# Substitutions in a minibinder against a DUF7674 family protein

The target is a DUF7674 family protein from Rhodocyclales.

Target sequence: MQTNAEFFRDARSKFPSLTEKADFHHLKYWGETPSEEQDSYSWFESVARALNSEMKREAYVKETRDFFAYVATILGNSSTEVQNCIDVAFVENLFWEVSPTKAGPYWALLPKSLQELYVDFHHRTPL

Starting binder sequence: MAELSPEELRTILELVKRFKEFLSSEEPNDEEAMEEHVDALRKYLDPEDLEYLEHAFDRFFAKKDPQKKNYMKEFFLKMLERFERDAERELEQ

Co-folded model of the target and the binder:
């Protein structure tokens, strides 16, 4: 995975249900539907917002696990550009405003490589 | 969302313009100066937008990597442009 545009396309193709949720949050917070040309980086923040919303509802567990595993695979086989997107846009924003009780089951599903990115920035877990 | 008068909406447009000029300046890393720009917008934003703006502020100053700081500056600009578009849309109604 060499570019955020490739990552954007691949994620949307493989996770259409999550894409629908992320696009809703993206439109809400950025005022526009996402485009590959301008939003391939910021859209992954919208993905994190969508998953955080599902965590607050204690829902979407299997789909979240599958996406976490997918992102961890991309992290290990990608350019610095894509690694920075995963780190800053996605992982950094996970669990924001999710209570520790509701975050716990999803943190347990988050692969260690992604947990390490989270702790490196936040200096704590979301628990 | 905050319900704002036309005068308040025009104030937002001016505040956004100044903030964008600051972010384009030689010294966007001045924390006190950036905080003043955030504070100026504070009373015009609904609570959710304010939380996101303050979160972006904290994230920007936590980063030491210039490339990652530049991505956060781009998030600031994107958020300011949304506030601008929303204010412009409201003024045209």
């Amino acid at each position: 995975m060499q570019t955020n545009a490739e990552f954007f396309r691949d994620a949307r193709s493989k996770f259409p249900s999550l894409t629908e949720k992320a696009d809703f949050h993206h439109l809400k917070y950025w005022g526009e539907t996402p485009s590959e040309e301008q939003d391939s980086y910021s859209w992954f923040e919208s993905v994190a917002r969508a998953l955080n919303s599902e965590m607050k509802r204690e829902a979407y567990v299997k789909e979240t696990r599958d996406f976490f595993a997918y992102v961890a695979t991309i992290l290990g086989n990608s350019s610095t550009e894509v690694q920075n997107c995963i780190d800053v846009a996605f992982v950094e924003n996970l669990f924001w405003e999710v209570s520790p009780t509701k975050a716990g089951p999803y943190w347990a599903l988050l692969p260690k490589s992604l947990q390490e990115l989270y702790v490196d920035f936040h200096h704590r877990t979301p628990l | 969302m905050a319900e704002l008068s036309p005068e308040e909406l025009r104030t937002i447009l001016e505040l956004v313009k100044r903030f964008k000029e600051f972010l384009s300046s030689e010294e966007p890393n001045d924390e006190e100066a950036m905080e003043e720009h955030v504070d100026a917008l504070r009373k015009y934003l609904d609570p959710e937008d304010l939380e996101y703006l303050e979160h972006a502020f904290d994230r920007f100053f936590a980063k030491k990597d210039p490339q990652k700081k530049n991505y956060m500056k781009e998030f600031f600009l994107k958020m300011l442009e949304r506030f601008e578009r929303d204010a412009e849309r409201e003024l045209e109604q």

All structures and binding effects here are computed, and only experiments could confirm them.

## Step 1

The binder first receives Glu48→Phe, Tyr52→Asn and Lys68→Glu. On helix 3, Glu48 grazes target Lys28 and Tyr29, while Tyr52 hydrogen-bonds to target Tyr29 and packs against it, Arg49 and Trp96. On helix 4, Lys68 lies against target Asn84 and Val88 and forms a salt bridge with Asp87.

The variant scores far below the starting design, which remains the baseline. No reliable binding mode emerges. Losing an aromatic ring and placing an acid beside target Asp87 could both contribute.

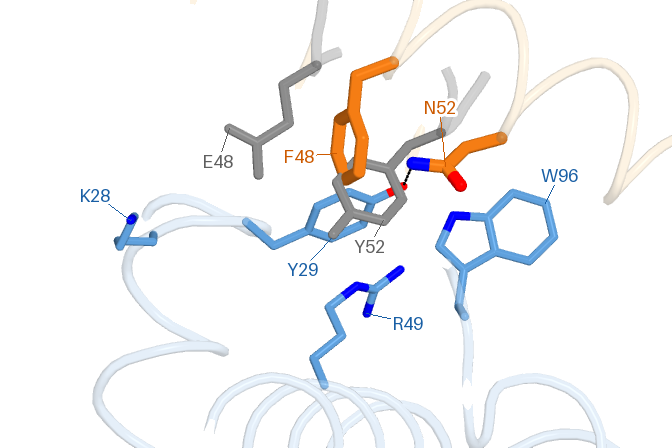
Tyr52→Asn and Glu48→Phe near target Tyr29, Arg49 and Trp96, with old side chains in gray, new ones in orange and target residues in blue. Throughout, dashed lines are the polar contacts of just the one model drawn; a bond that most other predictions lack is treated as absent in the text.

## Step 2

Next come Glu48→Asp, Arg59→Ile and Lys63→Tyr. Binder Glu48 is peripheral, but Arg59, on helix 3, pairs with target Glu45 and Glu92 and hydrogen-bonds to Asn93 and the Val88 backbone. Lys63, in the following loop, touches target Val88 and also pairs with Glu92.

The set is predicted to destabilize the complex severely and is dropped. The binder's placement becomes uncertain, plausibly because target Glu92 loses both positive partners.

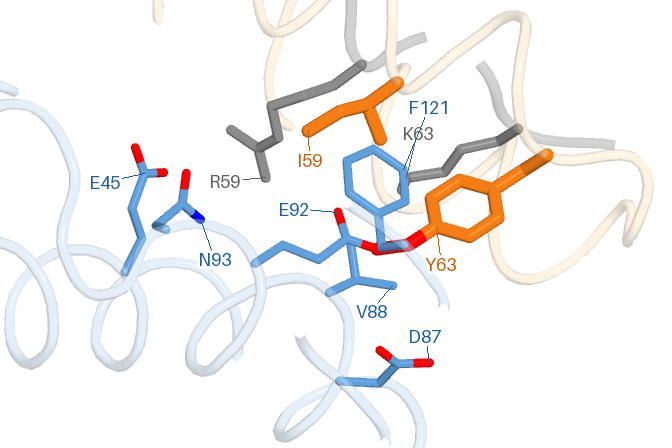
Arg59→Ile and Lys63→Tyr near target Glu45, Val88, Glu92 and Asn93.

## Step 3

Tyr52→Glu, Tyr71→Lys and Phe75→Gly replace binder aromatics. Tyr52 rests on target Tyr29, Arg49 and Trp96. On helix 4, Tyr71 meets target Tyr41 and Asn84, and Phe75 meets Tyr41 and Ser42.

The combination is computed to be highly unfavorable, so the baseline stands. With no dependable model of the complex, I can only infer that too much packing surface is gone. Glycine may also weaken the helix.

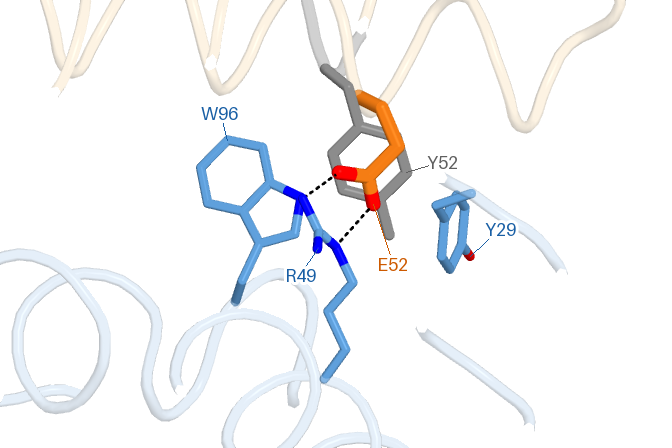
Tyr52→Glu beside target Tyr29, Arg49 and Trp96.

## Step 4

Arg59→His alone changes the binder residue that links target Glu45, Val88, Glu92 and Asn93.

This variant is predicted to bind much more weakly, finds no convincing orientation and is discarded. Histidine is shorter and mostly neutral, so this acidic patch probably needs arginine's reach and charge.

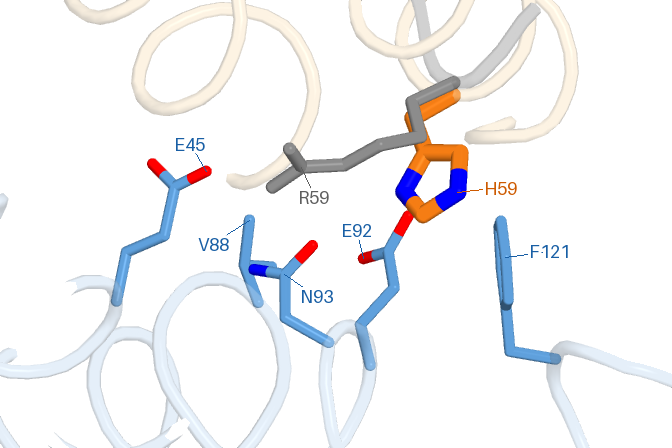
Arg59→His among target Glu45, Val88, Glu92 and Asn93.

## Step 5

His55→Val and Tyr71→Leu arrive together. Binder His55, on helix 3, leans on target Trp96, and Tyr71 on target Tyr41 and Asn84.

The pair comes out ahead in the prediction and becomes the baseline. Leu71 keeps target Tyr41 and trades Asn84 for Val88, and binder Glu74 now meets Tyr41 too. Val55 has no persistent contact, and binder Tyr52 loses target Trp96. Leucine may fit better between the nonpolar surfaces of target Tyr41 and Val88, though neither substitution is tested alone.

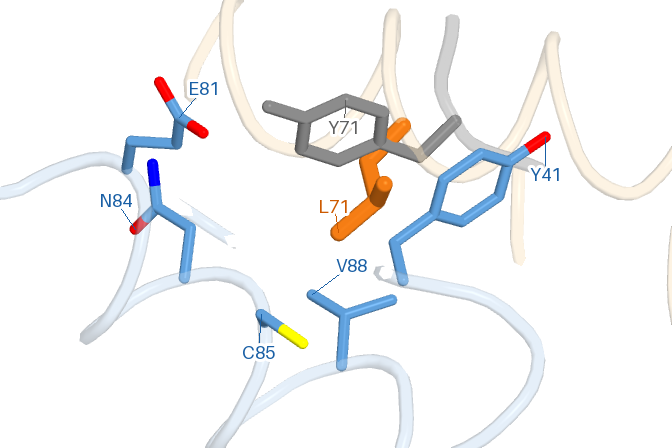
Tyr71→Leu beside target Tyr41, Asn84 and Val88.

## Step 6

Arg59→Glu is combined with Leu71→Phe. Binder Arg59 currently engages target Glu92, Asn93 and the Val88 backbone, and Leu71 touches target Tyr41 and Val88.

The result scores far below the baseline and is set aside, with no well-defined complex. An acid facing target Glu92 should be repelled, consistent with the other losses at binder position 59. That leaves phenylalanine's own effect unknown.

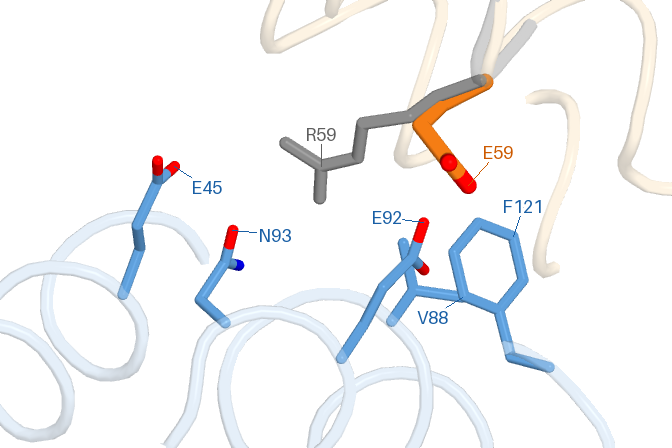
Arg59→Glu, overlaid on the earlier pose, near target Glu45, Glu92 and Asn93.

## Step 7

The substitutions here are Asp65→Glu and Lys78→Val. Binder Asp65, in the loop, only brushes target Asn84. Lys78, on helix 4, runs along target Trp30 and Ser42 and forms a salt bridge with Asp39.

Together they are computed to be strongly unfavorable and are not kept. The binder docks unreliably. I suspect valine more, since it has neither lysine's length nor its charge.

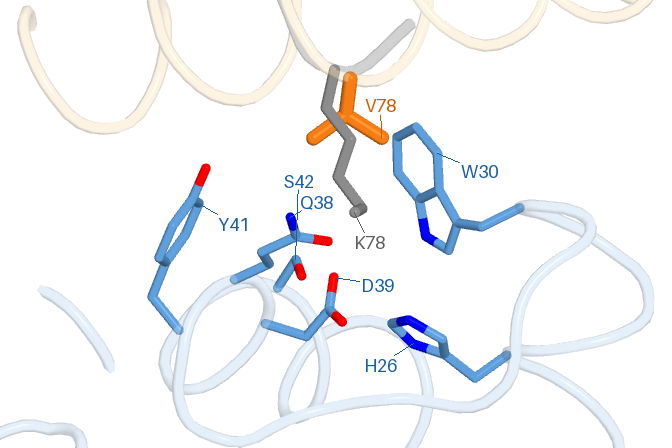
Lys78→Val, overlaid on the earlier pose, near target Trp30, Asp39 and Ser42.

## Step 8

Lys78→Asp, by itself, alters the same binder contact with target Trp30, Ser42 and Asp39.

It is predicted to destabilize the complex greatly, leaving no trustworthy arrangement, and lysine stays. Aspartate would confront target Asp39 with a like charge. Both replacements tried here are short and lack positive charge, so either property could matter.

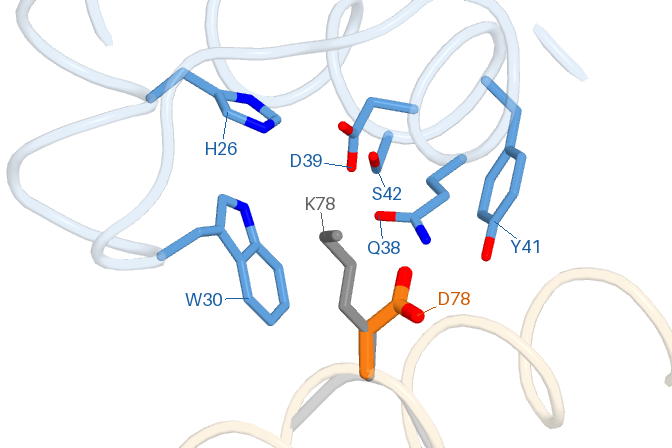
Lys78→Asp, overlaid on the earlier pose, near target Trp30, Asp39 and Ser42.

## Step 9

Lys68→Tyr changes the binder side chain that crosses target Asn84 and Val88 to pair with Asp87.

The variant comes out far behind in the prediction, without a settled binding mode, and is dropped. Tyrosine offers packing surface but, like the glutamate of step 1, cannot form that salt bridge, which suggests the charge matters.

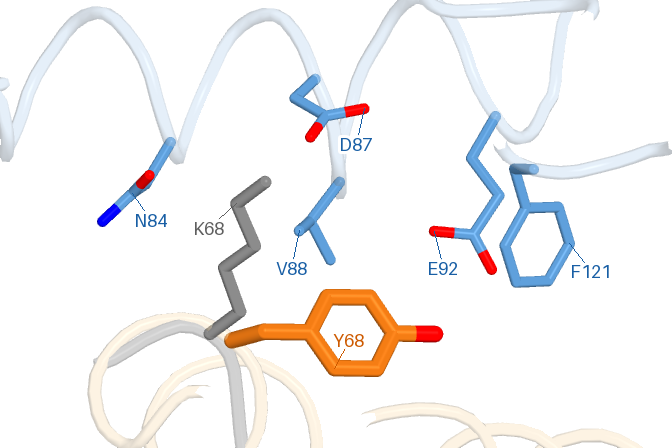
Lys68→Tyr, overlaid on the earlier pose, near target Asn84, Asp87 and Val88.

## Step 10

This step makes Lys63→Gln, Gln67→Glu and Leu71→Tyr. Binder Lys63 contacts target Val88 and Glu92, Gln67 on helix 4 hydrogen-bonds to target Asn84, and Leu71 sits against target Tyr41 and Val88.

Predicted binding is much weaker, and the baseline holds. The complex is poorly determined. Tyrosine was tolerated here in the starting design, so the likelier problem is making the binder more negative near target Asp87 and Glu92.

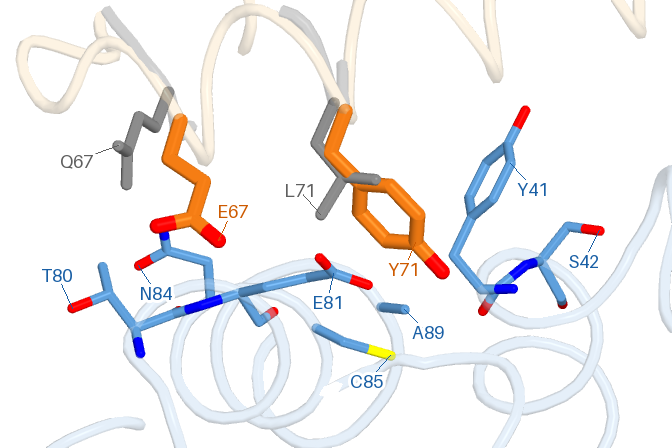
Leu71→Tyr and Gln67→Glu, overlaid on the earlier pose, near target Tyr41 and Asn84.

## Step 11

Tyr52→Trp comes with Asp65→Thr and Arg82→Ala. Binder Tyr52 now packs against target Tyr29, Asp65 skims target Asn84, and Arg82, on helix 4, lies on target Trp30.

The trio scores far below the baseline and is discarded. Trp52 reaches target Tyr29 and Trp30, but Ala82 hardly reaches Trp30, Thr65 makes no lasting contact, and binder Gln67 loses its hydrogen bond to target Asn84. Those losses may outweigh anything the larger ring adds.

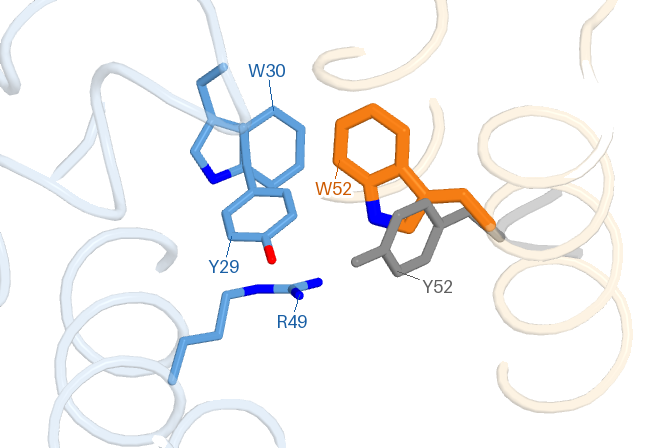
Tyr52→Trp beside target Tyr29, Trp30 and Arg49.

## Step 12

Arg82→Lys is a conservative change to the binder residue resting on target Trp30.

It is predicted to stabilize the complex and is carried forward. Lys82 packs against both target Tyr29 and Trp30. Binder Glu48 and Asp49 also pick up target Tyr29, and Glu51 hydrogen-bonds to target Trp96. Meanwhile binder Arg59 and Leu71 lose target Val88, and Phe75 loses target Ser42. The slimmer lysine may let the binder settle toward the aromatic pair.

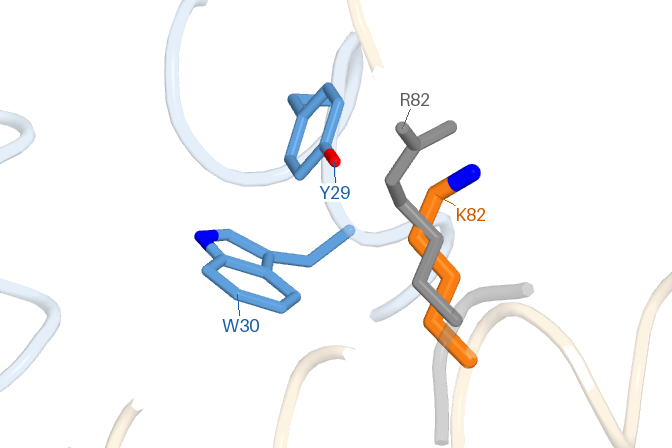
Arg82→Lys beside target Tyr29 and Trp30.

## Step 13

Tyr52→Trp returns with Ala62→Lys and Met79→Asp. Binder Tyr52 currently contacts target Tyr29, Trp30 and Arg49, hydrogen-bonding to the last. Ala62, on helix 3, grazes target Phe121, and Met79, on helix 4, packs against target Trp30.

This set is computed to be very unfavorable and is not adopted. No credible complex forms. One candidate cause is exchanging methionine's nonpolar chain for a carboxylate beside a tryptophan ring.

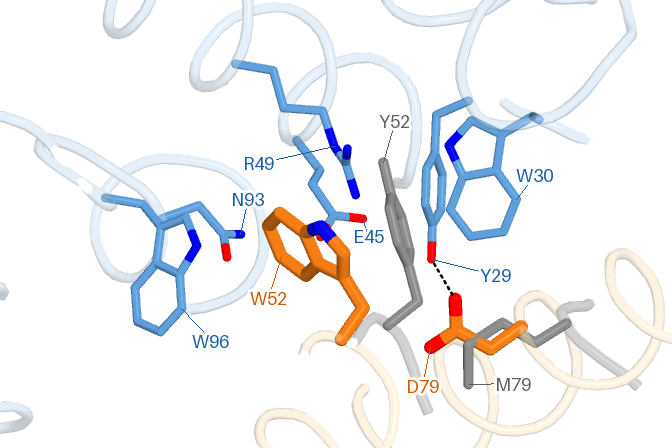
Tyr52→Trp and Met79→Asp near target Tyr29, Trp30, Arg49 and Trp96.

## Step 14

Asp49→Glu, Met72→Ile and Met79→Asp follow. Binder Asp49, on helix 3, hydrogen-bonds to target Tyr29. On helix 4, Met72 touches target Val88 and Met79 touches Trp30.

The variant falls far behind in the prediction, leaving the baseline unchanged. Ile72 retains target Val88, but Glu49 loses the hydrogen bond and Asp79 only skims target Tyr29 and Trp30. Binder Phe75 also leaves target Trp30, and Arg59 swaps target Asn93 for the Val88 backbone. Thinner packing around Trp30 is a plausible cause.

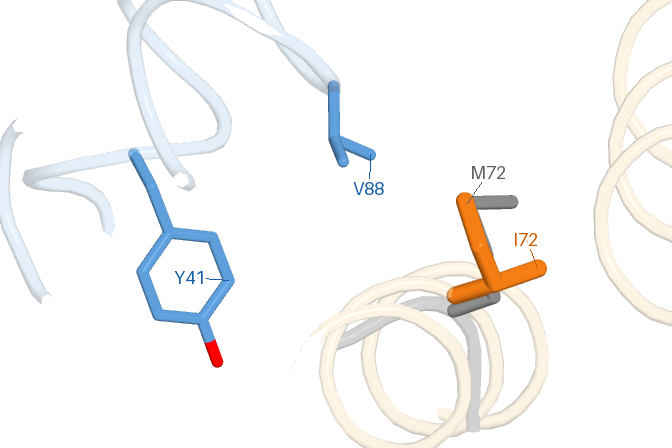
Met72→Ile near target Tyr41 and Val88.

## Step 15

Tyr52→Trp is now joined by Ala56→Arg and Lys63→Arg. Binder Tyr52 sits against target Tyr29, Trp30 and Arg49. Ala56, on helix 3, has no consistent partner, and Lys63 contacts target Val88 and Glu92.

This design is predicted to bind much more tightly and becomes the baseline. Trp52 packs against target Tyr29, Arg49 and Trp96. Arg56 pairs with target Glu45, hydrogen-bonds to Tyr29 and lies on Trp30, despite the like charge of nearby Arg49. Arg63 bridges target Asp87 and Glu92 and touches Phe121. Binder Leu71 and Phe75 gain packing, while the contacts that Glu48, Asp49 and Glu51 made in step 12 lapse.

Arginine plausibly suits these sites because it can pair with acids while lying against rings. Trp52 also appeared in two large losses, so credit stays with the combination.

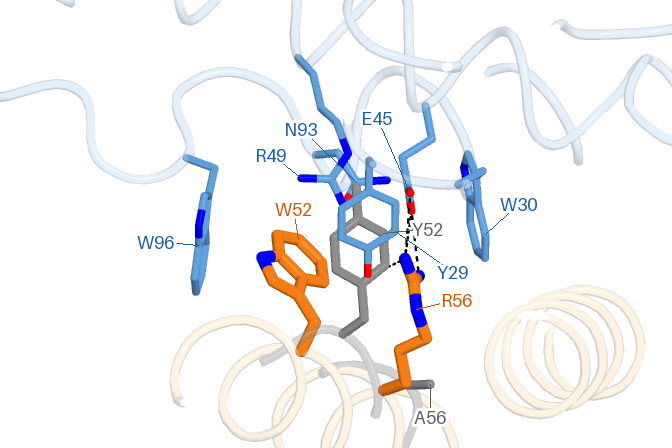
Tyr52→Trp and Ala56→Arg among target Tyr29, Trp30, Glu45, Arg49 and Trp96.

## Step 16

Glu74→Asp shortens a binder side chain on helix 4 that touches target Tyr41.

It scores about level with the baseline, and glutamate stays. Asp74 keeps the packing and adds a backbone hydrogen bond to target Tyr41, with no evident benefit. Length seems to matter little here.

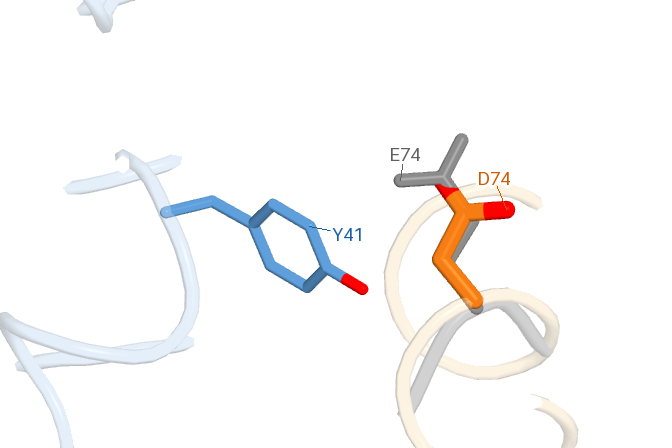
Glu74→Asp beside target Tyr41.

## Step 17

Lys43→Pro, Val55→His and Met79→Asp are made together. Binder Lys43, on helix 2, has no regular target contact. Val55 now rests on target Trp96, and Met79 on target Trp30.

The set is predicted to destabilize the complex markedly and is dropped. Pro43 finds no partner. His55 keeps target Trp96 and hydrogen-bonds to Asn93, while Asp79 touches target Trp30 and hydrogen-bonds to Tyr29. Binder Glu48 gains salt bridges and Trp52 a hydrogen bond, but Arg56 loses target Tyr29 and Trp30. That loss could matter, as could proline's strain on a helix.

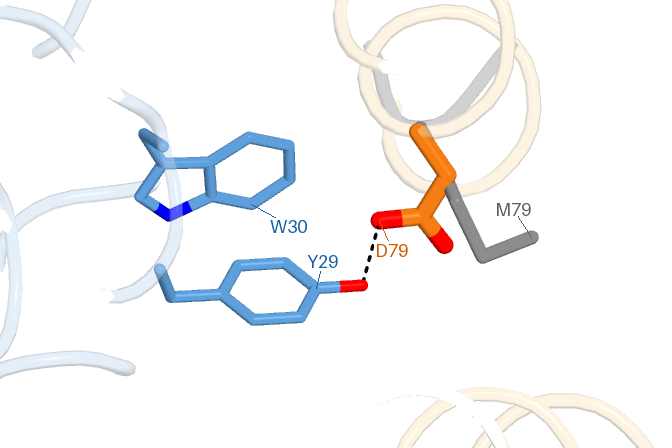
Met79→Asp beside target Tyr29 and Trp30.

## Step 18

Val55→His and Met79→Asp are tried without the proline, again replacing the binder residues on target Trp96 and Trp30.

The pair also scores far below the baseline and is discarded, so the loss does not require proline. His55 makes the same contacts as in step 17. Asp79 hydrogen-bonds to target Tyr29 but no longer packs on Trp30, and binder Arg56 again leaves both rings. Aspartate may compete with Arg56 for target Tyr29. It accompanies a large loss wherever it appears, although it is never isolated.

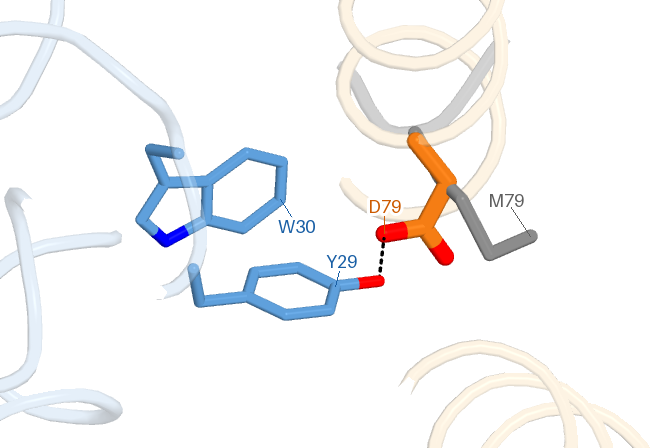
Met79→Asp near target Tyr29 and Trp30.

## Step 19

Ala62→Lys is paired with Glu92→Ala. Binder Ala62 touches target Phe121, while the binder's own Glu92, on helix 4, has no stable target contact.

The pair is computed to be roughly neutral and is not kept. Lys62 packs against target Phe121 and hydrogen-bonds to its backbone, and Ala92 remains unengaged. The site apparently has room for lysine without rewarding it.

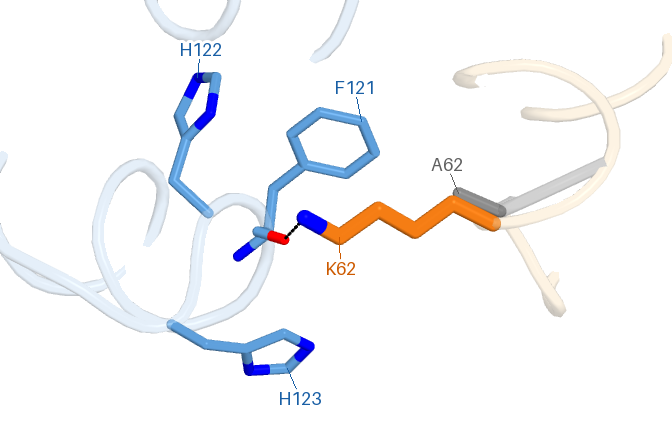
Ala62→Lys near target Phe121, His122 and His123.

## What the predictions favor

The best design is that of step 15, which scores far above the start and has a confidently modelled interface. It carries Tyr52→Trp, His55→Val, Ala56→Arg, Lys63→Arg, Tyr71→Leu and Arg82→Lys.

Final binder sequence: MAELSPEELRTILELVKRFKEFLSSEEPNDEEAMEEHVDALRKYLDPEDLEWLEVRFDRFFARKDPQKKNLMKEFFLKMLEKFERDAERELEQ

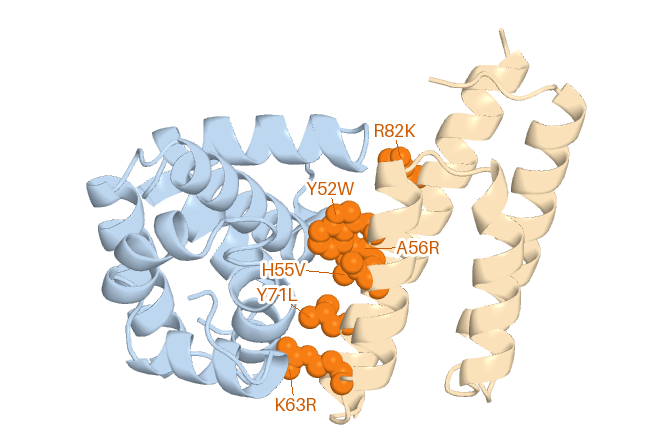
The final complex, with the target in pale blue, the binder in pale orange and side chains that differ from the start as orange spheres.

The predictions favor long, positive binder side chains facing the target's acids. The evidence is clearest for Arg59 at target Glu92, Lys68 at Asp87 and Lys78 at Asp39, where single substitutions each cause a large predicted loss. Binder Arg56, at target Glu45, and Arg63, at Asp87 and Glu92, extend the pattern but are supported only alongside Trp52. Binder Arg85 pairs with target Glu32 but is never varied.

The target's exposed rings appear to want nonpolar cover. Binder Trp52 and Val55 provide it at target Trp96, Leu71 and Phe75 at Tyr41, and Met79 and Lys82 at Trp30. Lysine is preferred to arginine at binder position 82, where it also reaches target Tyr29. Positions 62 and 74 tolerate the changes tried.

The models argue against removing or reversing the binder's positive charges opposite target acids, stripping its aromatic side chains, or putting aspartate at position 79. Extra hydrogen bonds alone bring no dependable predicted gain, especially when packing around target Tyr29 and Trp30 is lost.